Researcher: The target is a phosphoglycerate mutase from Tistrella, or possibly one domain of it, and the binder is a 75-residue minibinder.

Target sequence: MVAVTRWYWLRHAPLAASALGRIHGAGEAPVDLPAPMRAARIAHALPEGMRLVASPLARARDTASVLRPDLTARIEPGFIEQDFGLWEGRVHAEIEAAEPEAYAAFWRQPARARPPGGERYADVIARVAATVDRISAEADARPVVVVAHAGVVRAALAQALGLTPEQSISFVVDPLSLTRIDRIQMDDGAVLWRVETVNRPLPTGEDEPC

Starting design: GDEDYEALSEEEREEVEAALKSFKALYVTGNDPEKVRRLARRIKRLERRFGRPAIEAVALRISPLLAWMYRLGVV

Structure prediction before any mutation:
């Protein structure tokens, strides 16, 4: 028997103006949540009877709450954004001025470099893959909707497509975009993947294209 | 790549370059978020005109760092 788990990845709402110019990974940052009518339109694009999951960060939890105020999201630590360690919350120009060599080295290879005190993007790929596999193995056939982060969505695509960190880090993932990935468990133990949609825009103040 | 960059006229390349440089110079300071958003919208309009690969190609020729900022959604 083939088992299909439909994974719907939603990136949280856009960062608020006060957060711009700073690094925000595992550190908290405010967002501009969609108004109730737009939140309802976005929620309408999501599957009925979903398993609602969110990253532990407030921006993900708050986005999930305005989309489905009738549900309580399951919090999954494995879906937190990349930890940028000592760079969390700091202004880019300040980091560059204080640590020019480390800052330059990171941007030469952002898929492989480790921010001081933080984690590599490859670490995010590993923990997202483990979390996806664990949740997919649970006895619950409902589609999984995850409100998370750009790095997490890229990591999910890396798992599905067998991509290197360098290949997957370049995916564009816009705020409130939808990425759908189906995990197909075969009878022989193999896992196949079907990427249905990547970075599909959802209503943000303009008519939704067909 | 090189095809996307070469598809732009010299005037178009200069327009995209100016927008990207202006955005980066202000964004990295953490100041004036309203102006940063206006500069970001300017880049989004250019993206709609020329496509993301063309914007990225110009960003790469300014610096690999700016190309990565664009790829990672900083813009």
């Amino acid at each position: 028997m083939v088992a299909v788990t439909r994974w719907y990845w939603l990136r949280h709402a856009p960062l608020a103006a006060s957060a711009l110019g700073r690094i925000h990974g595992a550190g908290e940052a405010p967002v501009d949540l969609p108004a109730p009518m737009r939140a309802a339109r976005i929620a309408h694009a999501l599957p009925e009877g979903m398993r609602l999951v969110a990253s532990p960060l407030a921006r993900a939890r708050d986005t999930a709450s305005v989309l489905r105020p009738d549900l309580t999201a399951r919090i999954e630590p494995g879906f937190i954004e990349q930890d940028f360690g000592l760079w969390e919350g700091r202004v880019h120009a300040e980091i560059e001025a204080a640590e020019p060599e480390a800052y330059a080295a990171f941007w030469r290879q952002p898929a492989r470099a480790r921010p001081p005190g933080g984690e590599r993007y490859a670490d995010v790929i590993a923990r997202v893959a483990a979390t996806v596999d664990r949740i997919s193995a649970e006895a619950d056939a409902r589609p999984v909707v995850v409100v998370a982060h750009a790095g997490v969505v890229r990591a999910a695509l890396a798992q599905a497509l067998g991509l290197t960190p360098e290949q997957s880090i370049s995916f564009v993932v816009d705020p409130l975009s939808l990425t759908r990935i189906d995990r197909i468990q075969m009878d022989d133990g193999a896992v196949l993947w079907r990427v249905e949609t990547v970075n599909r825009p959802l209503p943000t103040g303009e008519d939704e294209p067909c | 790549g090189d095809e996307d960059y070469e598809a732009l006229s010299e005037e178009e390349r200069e327009e995209v370059e100016a927008a990207l440089k202006s955005f980066k110079a202000l964004y990295v300071t953490g100041n004036d978020p309203e102006k940063v958003r206006r500069l970001a919208r300017r880049i989004k309009r250019l993206e709609r005109r020329f496509g993301r690969p063309a914007i990225e190609a110009v960003a790469l020729r300014i610096s690999p760092l700016l190309a990565w900022m664009y790829r990672l959604g900083v813009v």

What is the site like?

Modeller: It combines helices and loops. The target's A17 and L20 lie against the binder's second and third helices, its H92 and A93 meet the second, and its W107, P110 and I169 meet the fifth. The target's acidic D32 and D174 form salt bridges with the binder. Every structure and outcome here comes from prediction, with no measurement of binding behind it.

Researcher: The first candidate has R71→E, in the fifth helix. How does it fare?

Modeller: It is predicted to bind far worse than the starting design, which remains the running best. The binder's R71 only grazes the target's R154, S170, F171 and V172, yet with glutamate there is no reliable binding pose. Such light contacts don't explain so large a loss.

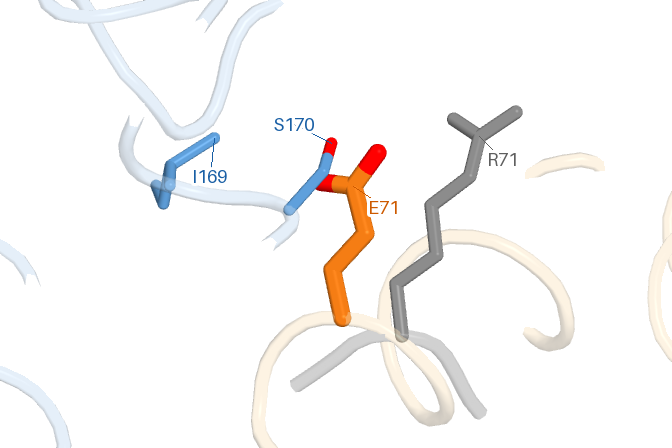
R71→E laid onto the earlier pose near the target's I169 and S170, with the old side chain gray, the new one orange and target residues blue. These views use one predicted model apiece and draw its polar contacts as dashes; the description keeps to bonds found in a majority of the models.

Researcher: What about V28→Q, K44→R and W68→L together?

Modeller: Predicted affinity is far lower, and the binder finds no convincing placement. In the running best, V28 rests on the target's H92 and A93, W68 lies against W107, P110 and I169, and K44 has no lasting contact. Leucine cannot cover as much surface as tryptophan and glutamine is polar, but no single substitution can be blamed.

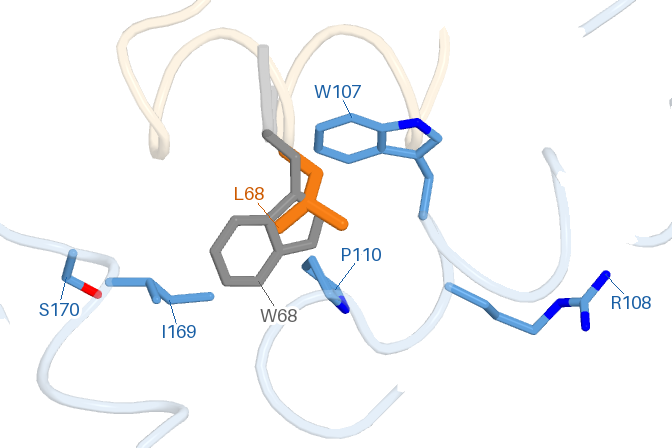
W68→L with the target's W107, R108, P110, I169 and S170.

Researcher: And M69→K, in the fifth helix?

Modeller: This candidate is predicted to bind far worse, without a dependable pose. The binder's M69 lies against the target's W107. Lysine is similarly long and flexible, but its charged tip is probably costly to bury there.

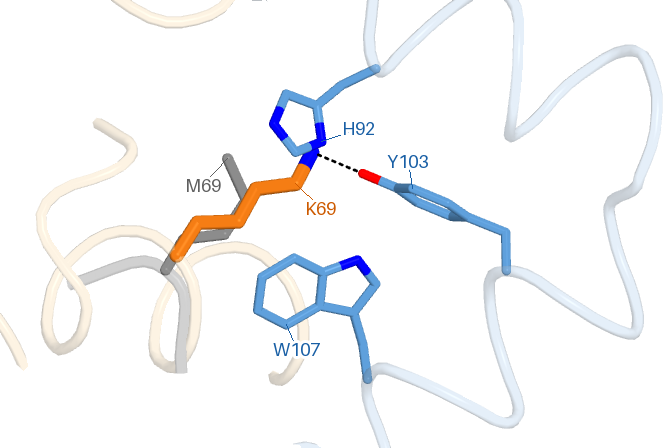
M69→K with the target's H92, Y103 and W107.

Researcher: What does L65→T do, one turn back along that helix?

Modeller: It raises predicted affinity, and this candidate becomes the running best. Threonine touches the target's W107 just as leucine does, while the binder's M69 now also reaches H92. A shorter side chain may let the helix settle more snugly.

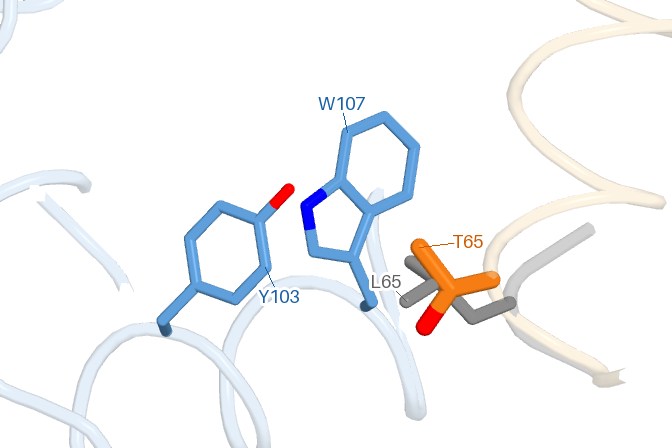
L65→T with the target's Y103 and W107.

Researcher: Next come V36→T and R37→Q in the third helix, with L60→A in the fourth.

Modeller: The candidate is predicted to bind better, so all three are carried forward. The binder's T36 keeps valine's contact with the target's L20. Q37 stays against A17 but gives up arginine's salt bridge to D32, while the binder's K44 gains one to D174. Position 60 has no consistent contact before or after. The credit can't be divided, though the D32 bridge is evidently dispensable in this combination.

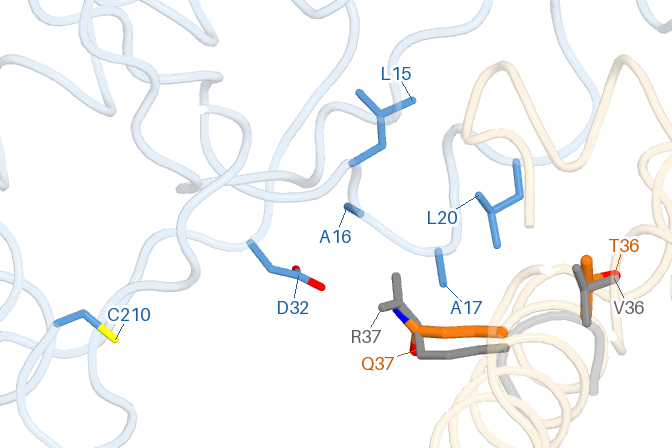
R37→Q and V36→T with the target's L15, A16, A17, L20, D32 and C210.

Researcher: What happens with Q37→E?

Modeller: Predicted affinity is lower, so glutamine stays. Glutamate still touches the target's A17, but it brings a negative charge close to D32, and the binder's K44 loses its bridge to D174. Since glutamine and glutamate have almost the same shape, repulsion is the likely cause.

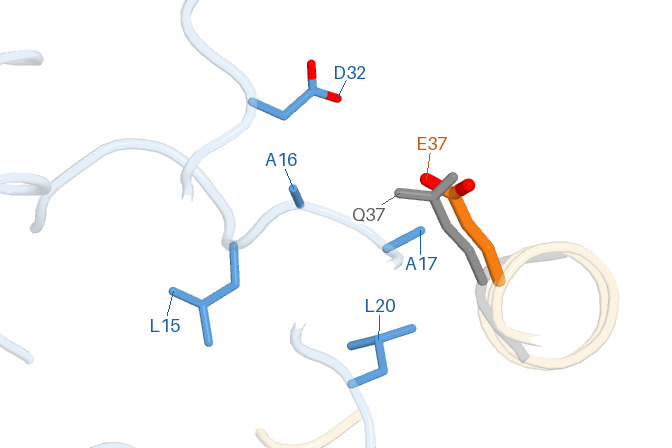
Q37→E with the target's L15, A16, A17, L20 and D32.

Researcher: How about L72→I, in the fifth helix?

Modeller: It is predicted to bind worse, and leucine is retained. The binder's L72 contacts the target's W107 and I169 and makes a backbone hydrogen bond to R154. Isoleucine keeps W107 and the hydrogen bond but misses I169. Elsewhere, the binder's R71 gains contact with S170 and its R52 loses a salt bridge to D174. Branching closer to the backbone seems to fit this spot less well.

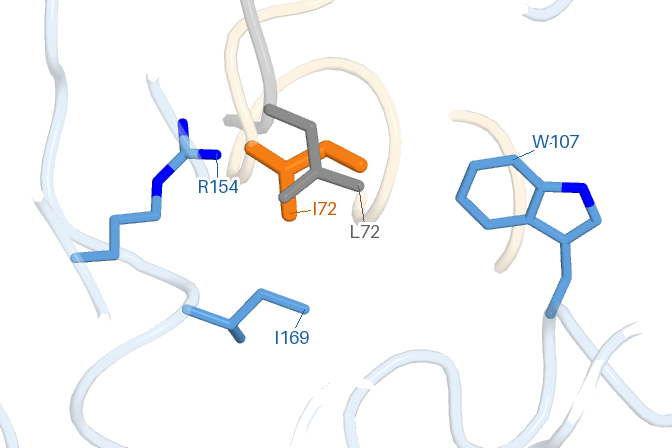
L72→I with the target's W107, R154 and I169.

Researcher: And G30→A, in the loop after the second helix?

Modeller: Predicted affinity is higher, making this the running best. Glycine only brushes the target's L20, G21 and V91, whereas alanine's methyl group sits against V91. That small nonpolar contact may account for the gain, and alanine may also make the loop less flexible.

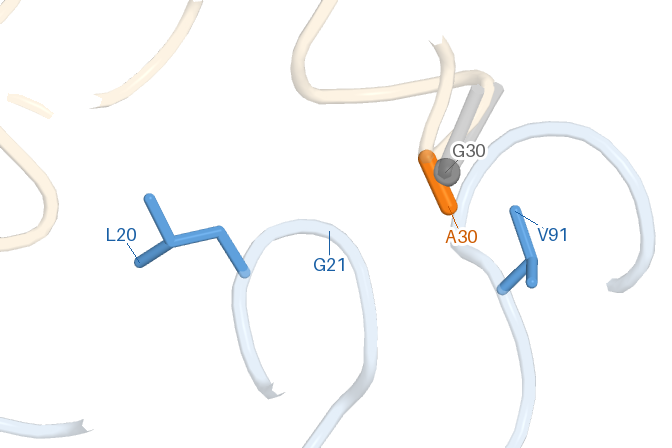
G30→A with the target's L20, G21 and V91.

Researcher: How does R71→E behave in this background?

Modeller: It is predicted to bind far worse than the running best, again with no trustworthy pose. Here the binder's R71 merely skims the target's R154. The repeat suggests that a negative charge is poorly tolerated at this position, though the contacts don't show why.

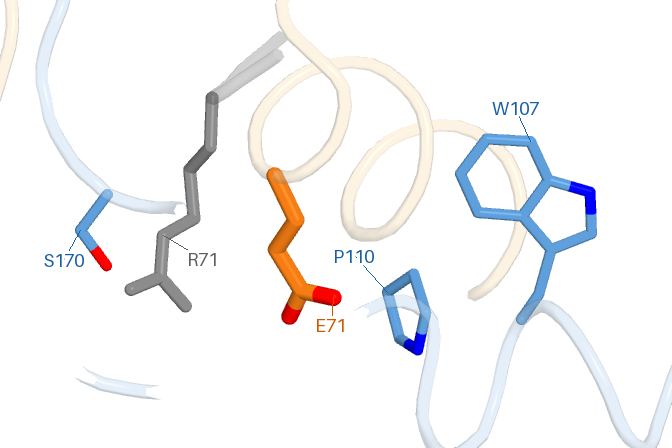
R71→E laid onto the earlier pose, with the target's W107, P110 and S170.

Researcher: What of V28→S, A30→L and R52→F as a set?

Modeller: Predicted affinity is far lower, and no clear pose emerges. In the running best, V28 meets the target's H92, A30 meets V91, and R52, in the fourth helix, lies against V172. Serine offers less nonpolar surface, leucine may crowd the loop, and phenylalanine removes a charge. Any of these could contribute.

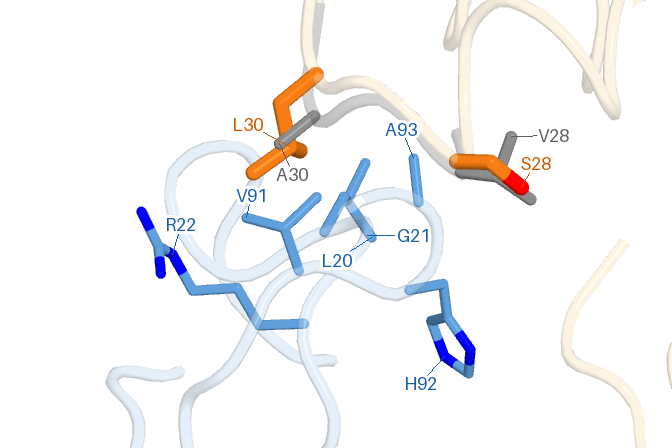
A30→L and V28→S with the target's L20, G21, R22, V91, H92 and A93.

Researcher: What follows from A18→S, in the binder's second helix?

Modeller: Predicted affinity is about the same, and the running best keeps alanine. Neither residue makes steady contact with the target, so the added hydroxyl has little opportunity to affect the interface.

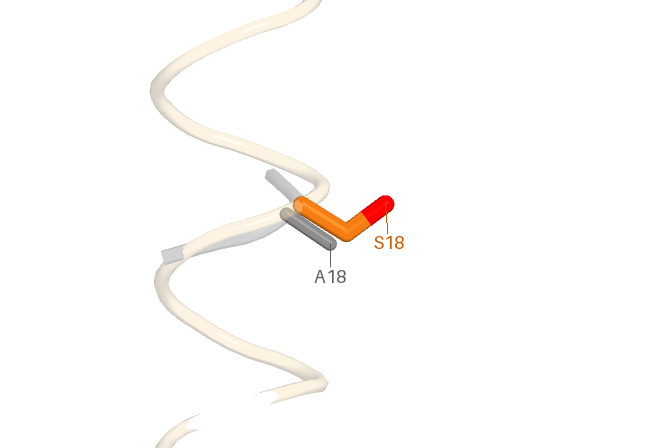
A18→S, with no target residue close enough to be drawn.

Researcher: What about R71→L?

Modeller: This one is predicted to bind worse, though the loss is smaller than with glutamate. Arginine grazes the target's R154, and leucine grazes R154 and F171 without settling against either. The order of positive, neutral, then negative suggests that charge matters here, but no salt bridge accounts for it. Arginine stays.

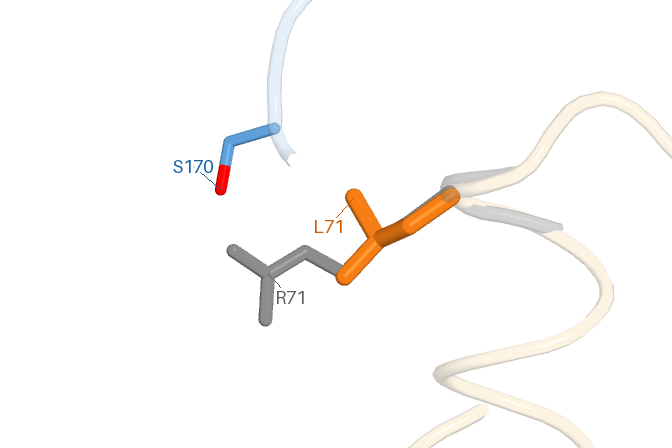
R71→L with the target's S170.

Researcher: And its neighbour, with L72→Q?

Modeller: Predicted affinity is far lower, and the binder has no reliable placement. Glutamine puts a polar amide where leucine nestles against the target's W107 and I169. Taken with isoleucine, this suggests that the spot needs both nonpolar character and leucine's shape.

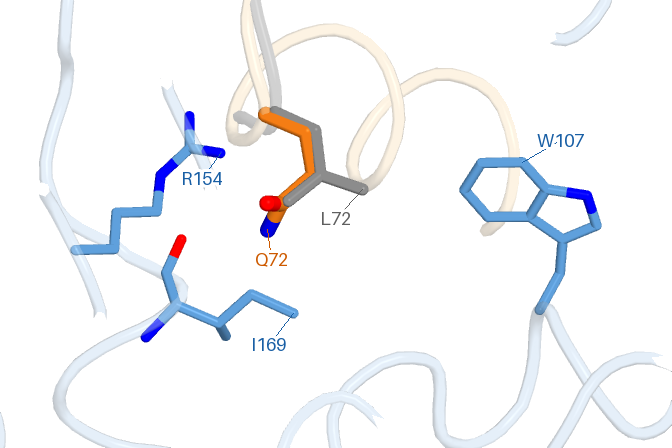
L72→Q laid onto the earlier pose, with the target's W107, R154 and I169.

Researcher: How does V28→A turn out?

Modeller: It is predicted to bind worse, so valine remains. The hydrogen bond between the binder's backbone and that of the target's A93 survives, but alanine no longer reaches H92. With this substitution made alone, valine's side chain appears to add something the backbone cannot supply.

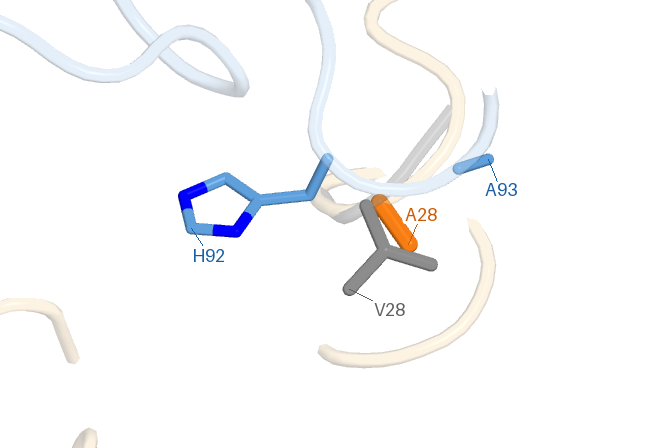
V28→A with the target's H92 and A93.

Researcher: And Y27→E, just before it in the second helix?

Modeller: That candidate is predicted to bind far worse. Tyrosine spans the target's L20, G21 and H92, while glutamate keeps only G21. The binder's V28 also loses H92 and its backbone bond to A93, and W68 loses a hydrogen bond to the backbone of W107. New contacts don't compensate: the binder's K24 forms a salt bridge with E96, its R71 touches S170 and its V74 touches H92. The ring probably helps seat the whole binder.

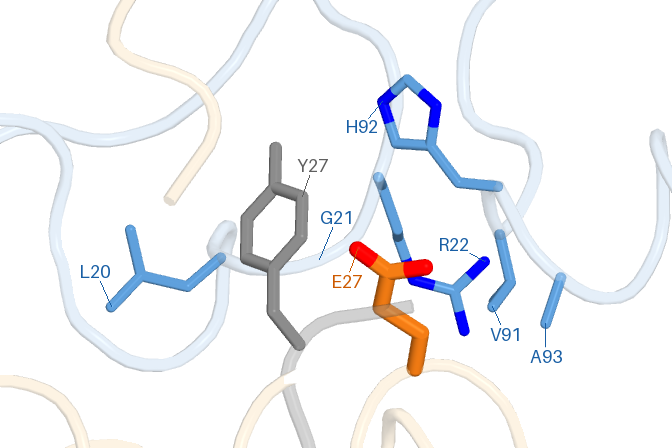
Y27→E with the target's L20, G21, R22, V91, H92 and A93.

Researcher: What does A30→N give?

Modeller: Lower predicted affinity, so alanine is kept. Asparagine still touches the target's V91 and even adds a hydrogen bond to the backbone of L20, so the contacts alone don't explain the decline. Perhaps that bond fails to repay the cost of fitting a larger, polar group and stripping away its water.

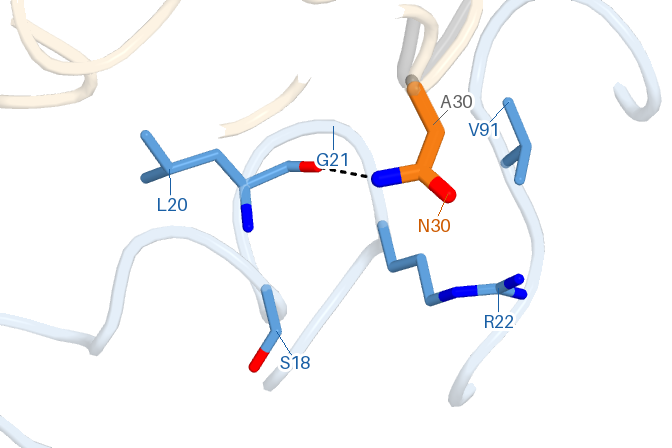
A30→N with the target's S18, L20, G21, R22 and V91.

Researcher: What about combining V28→N, P33→S and L72→E?

Modeller: The combination is predicted to bind far worse and yields no credible pose. Polar groups replace the binder's V28 against the target's H92, its P33 against A17, and its L72 against W107 and I169. The loss fits the earlier results at positions 28 and 72, but it says nothing separate about P33.

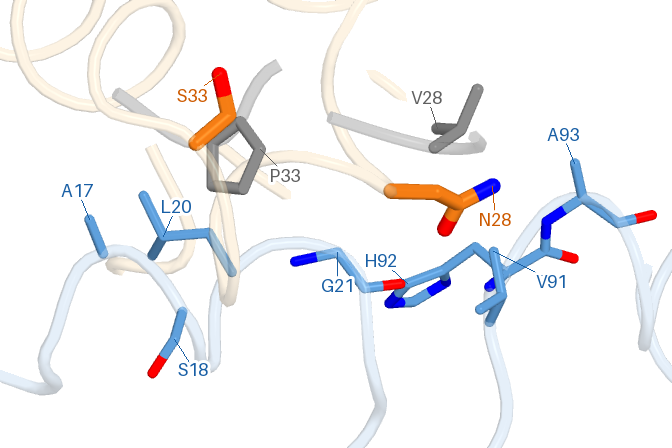
V28→N and P33→S laid onto the earlier pose, with the target's A17, S18, L20, G21, V91, H92 and A93.

Researcher: And T65→V?

Modeller: It leaves predicted affinity essentially unchanged, and threonine stays. Both residues touch the target's W107 and have nearly the same shape. Threonine's advantage over leucine therefore probably comes from its compact, branched form rather than its hydroxyl.

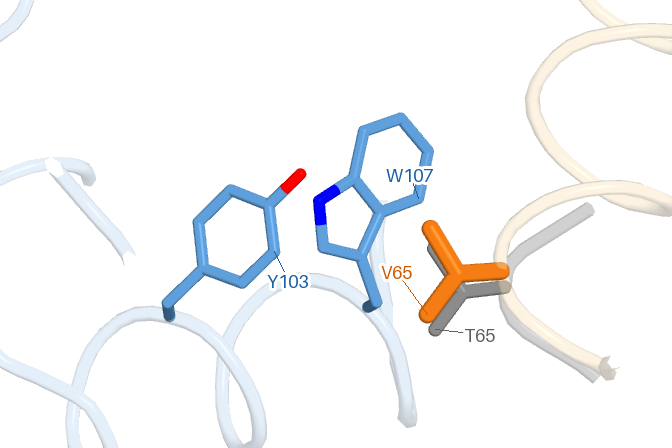
T65→V with the target's Y103 and W107.

Researcher: Which design is best overall?

Modeller: The one carrying L65→T, V36→T, R37→Q, L60→A and G30→A. It is predicted to bind far better than the starting design, and its modelled interface is confident.

Final design: GDEDYEALSEEEREEVEAALKSFKALYVTANDPEKTQRLARRIKRLERRFGRPAIEAVAARISPTLAWMYRLGVV

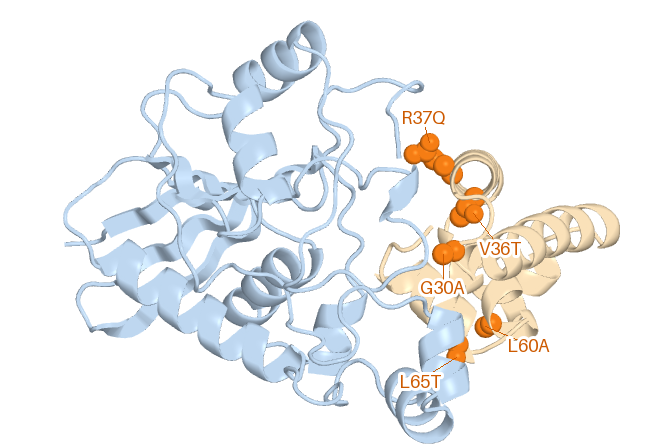
The whole final complex, with the target pale blue, the binder pale orange and the side chains that differ from the start as orange spheres.

Researcher: So what does this target want from a binder?

Modeller: The predictions favor close, largely nonpolar cover of two patches. Around the target's W107 and I169, that means the binder's M69 and L72, with a compact threonine or valine at 65. W68 also covers P110 and bonds to the backbone of W107, although its contribution is never isolated.

Across the target's L20, G21, V91, H92 and A93, the predictions favor the aromatic Y27, valine at 28 with its backbone bond to A93, and a small alanine at 30. The binder's P33, T36 and Q37 extend the contact over A17 and L20. Toward the edge, its K44 pairs with D174, its R52 rests on V172, and arginine is preferred at 71 despite its light contact.

They disfavor glutamate at binder positions 27, 37 and 71, lysine at 69, a polar or differently branched residue at 72, shrinking 28 to alanine, and asparagine at 30. An added hydrogen bond or salt bridge is no guarantee of higher predicted affinity, especially when the close fit on these patches is lost.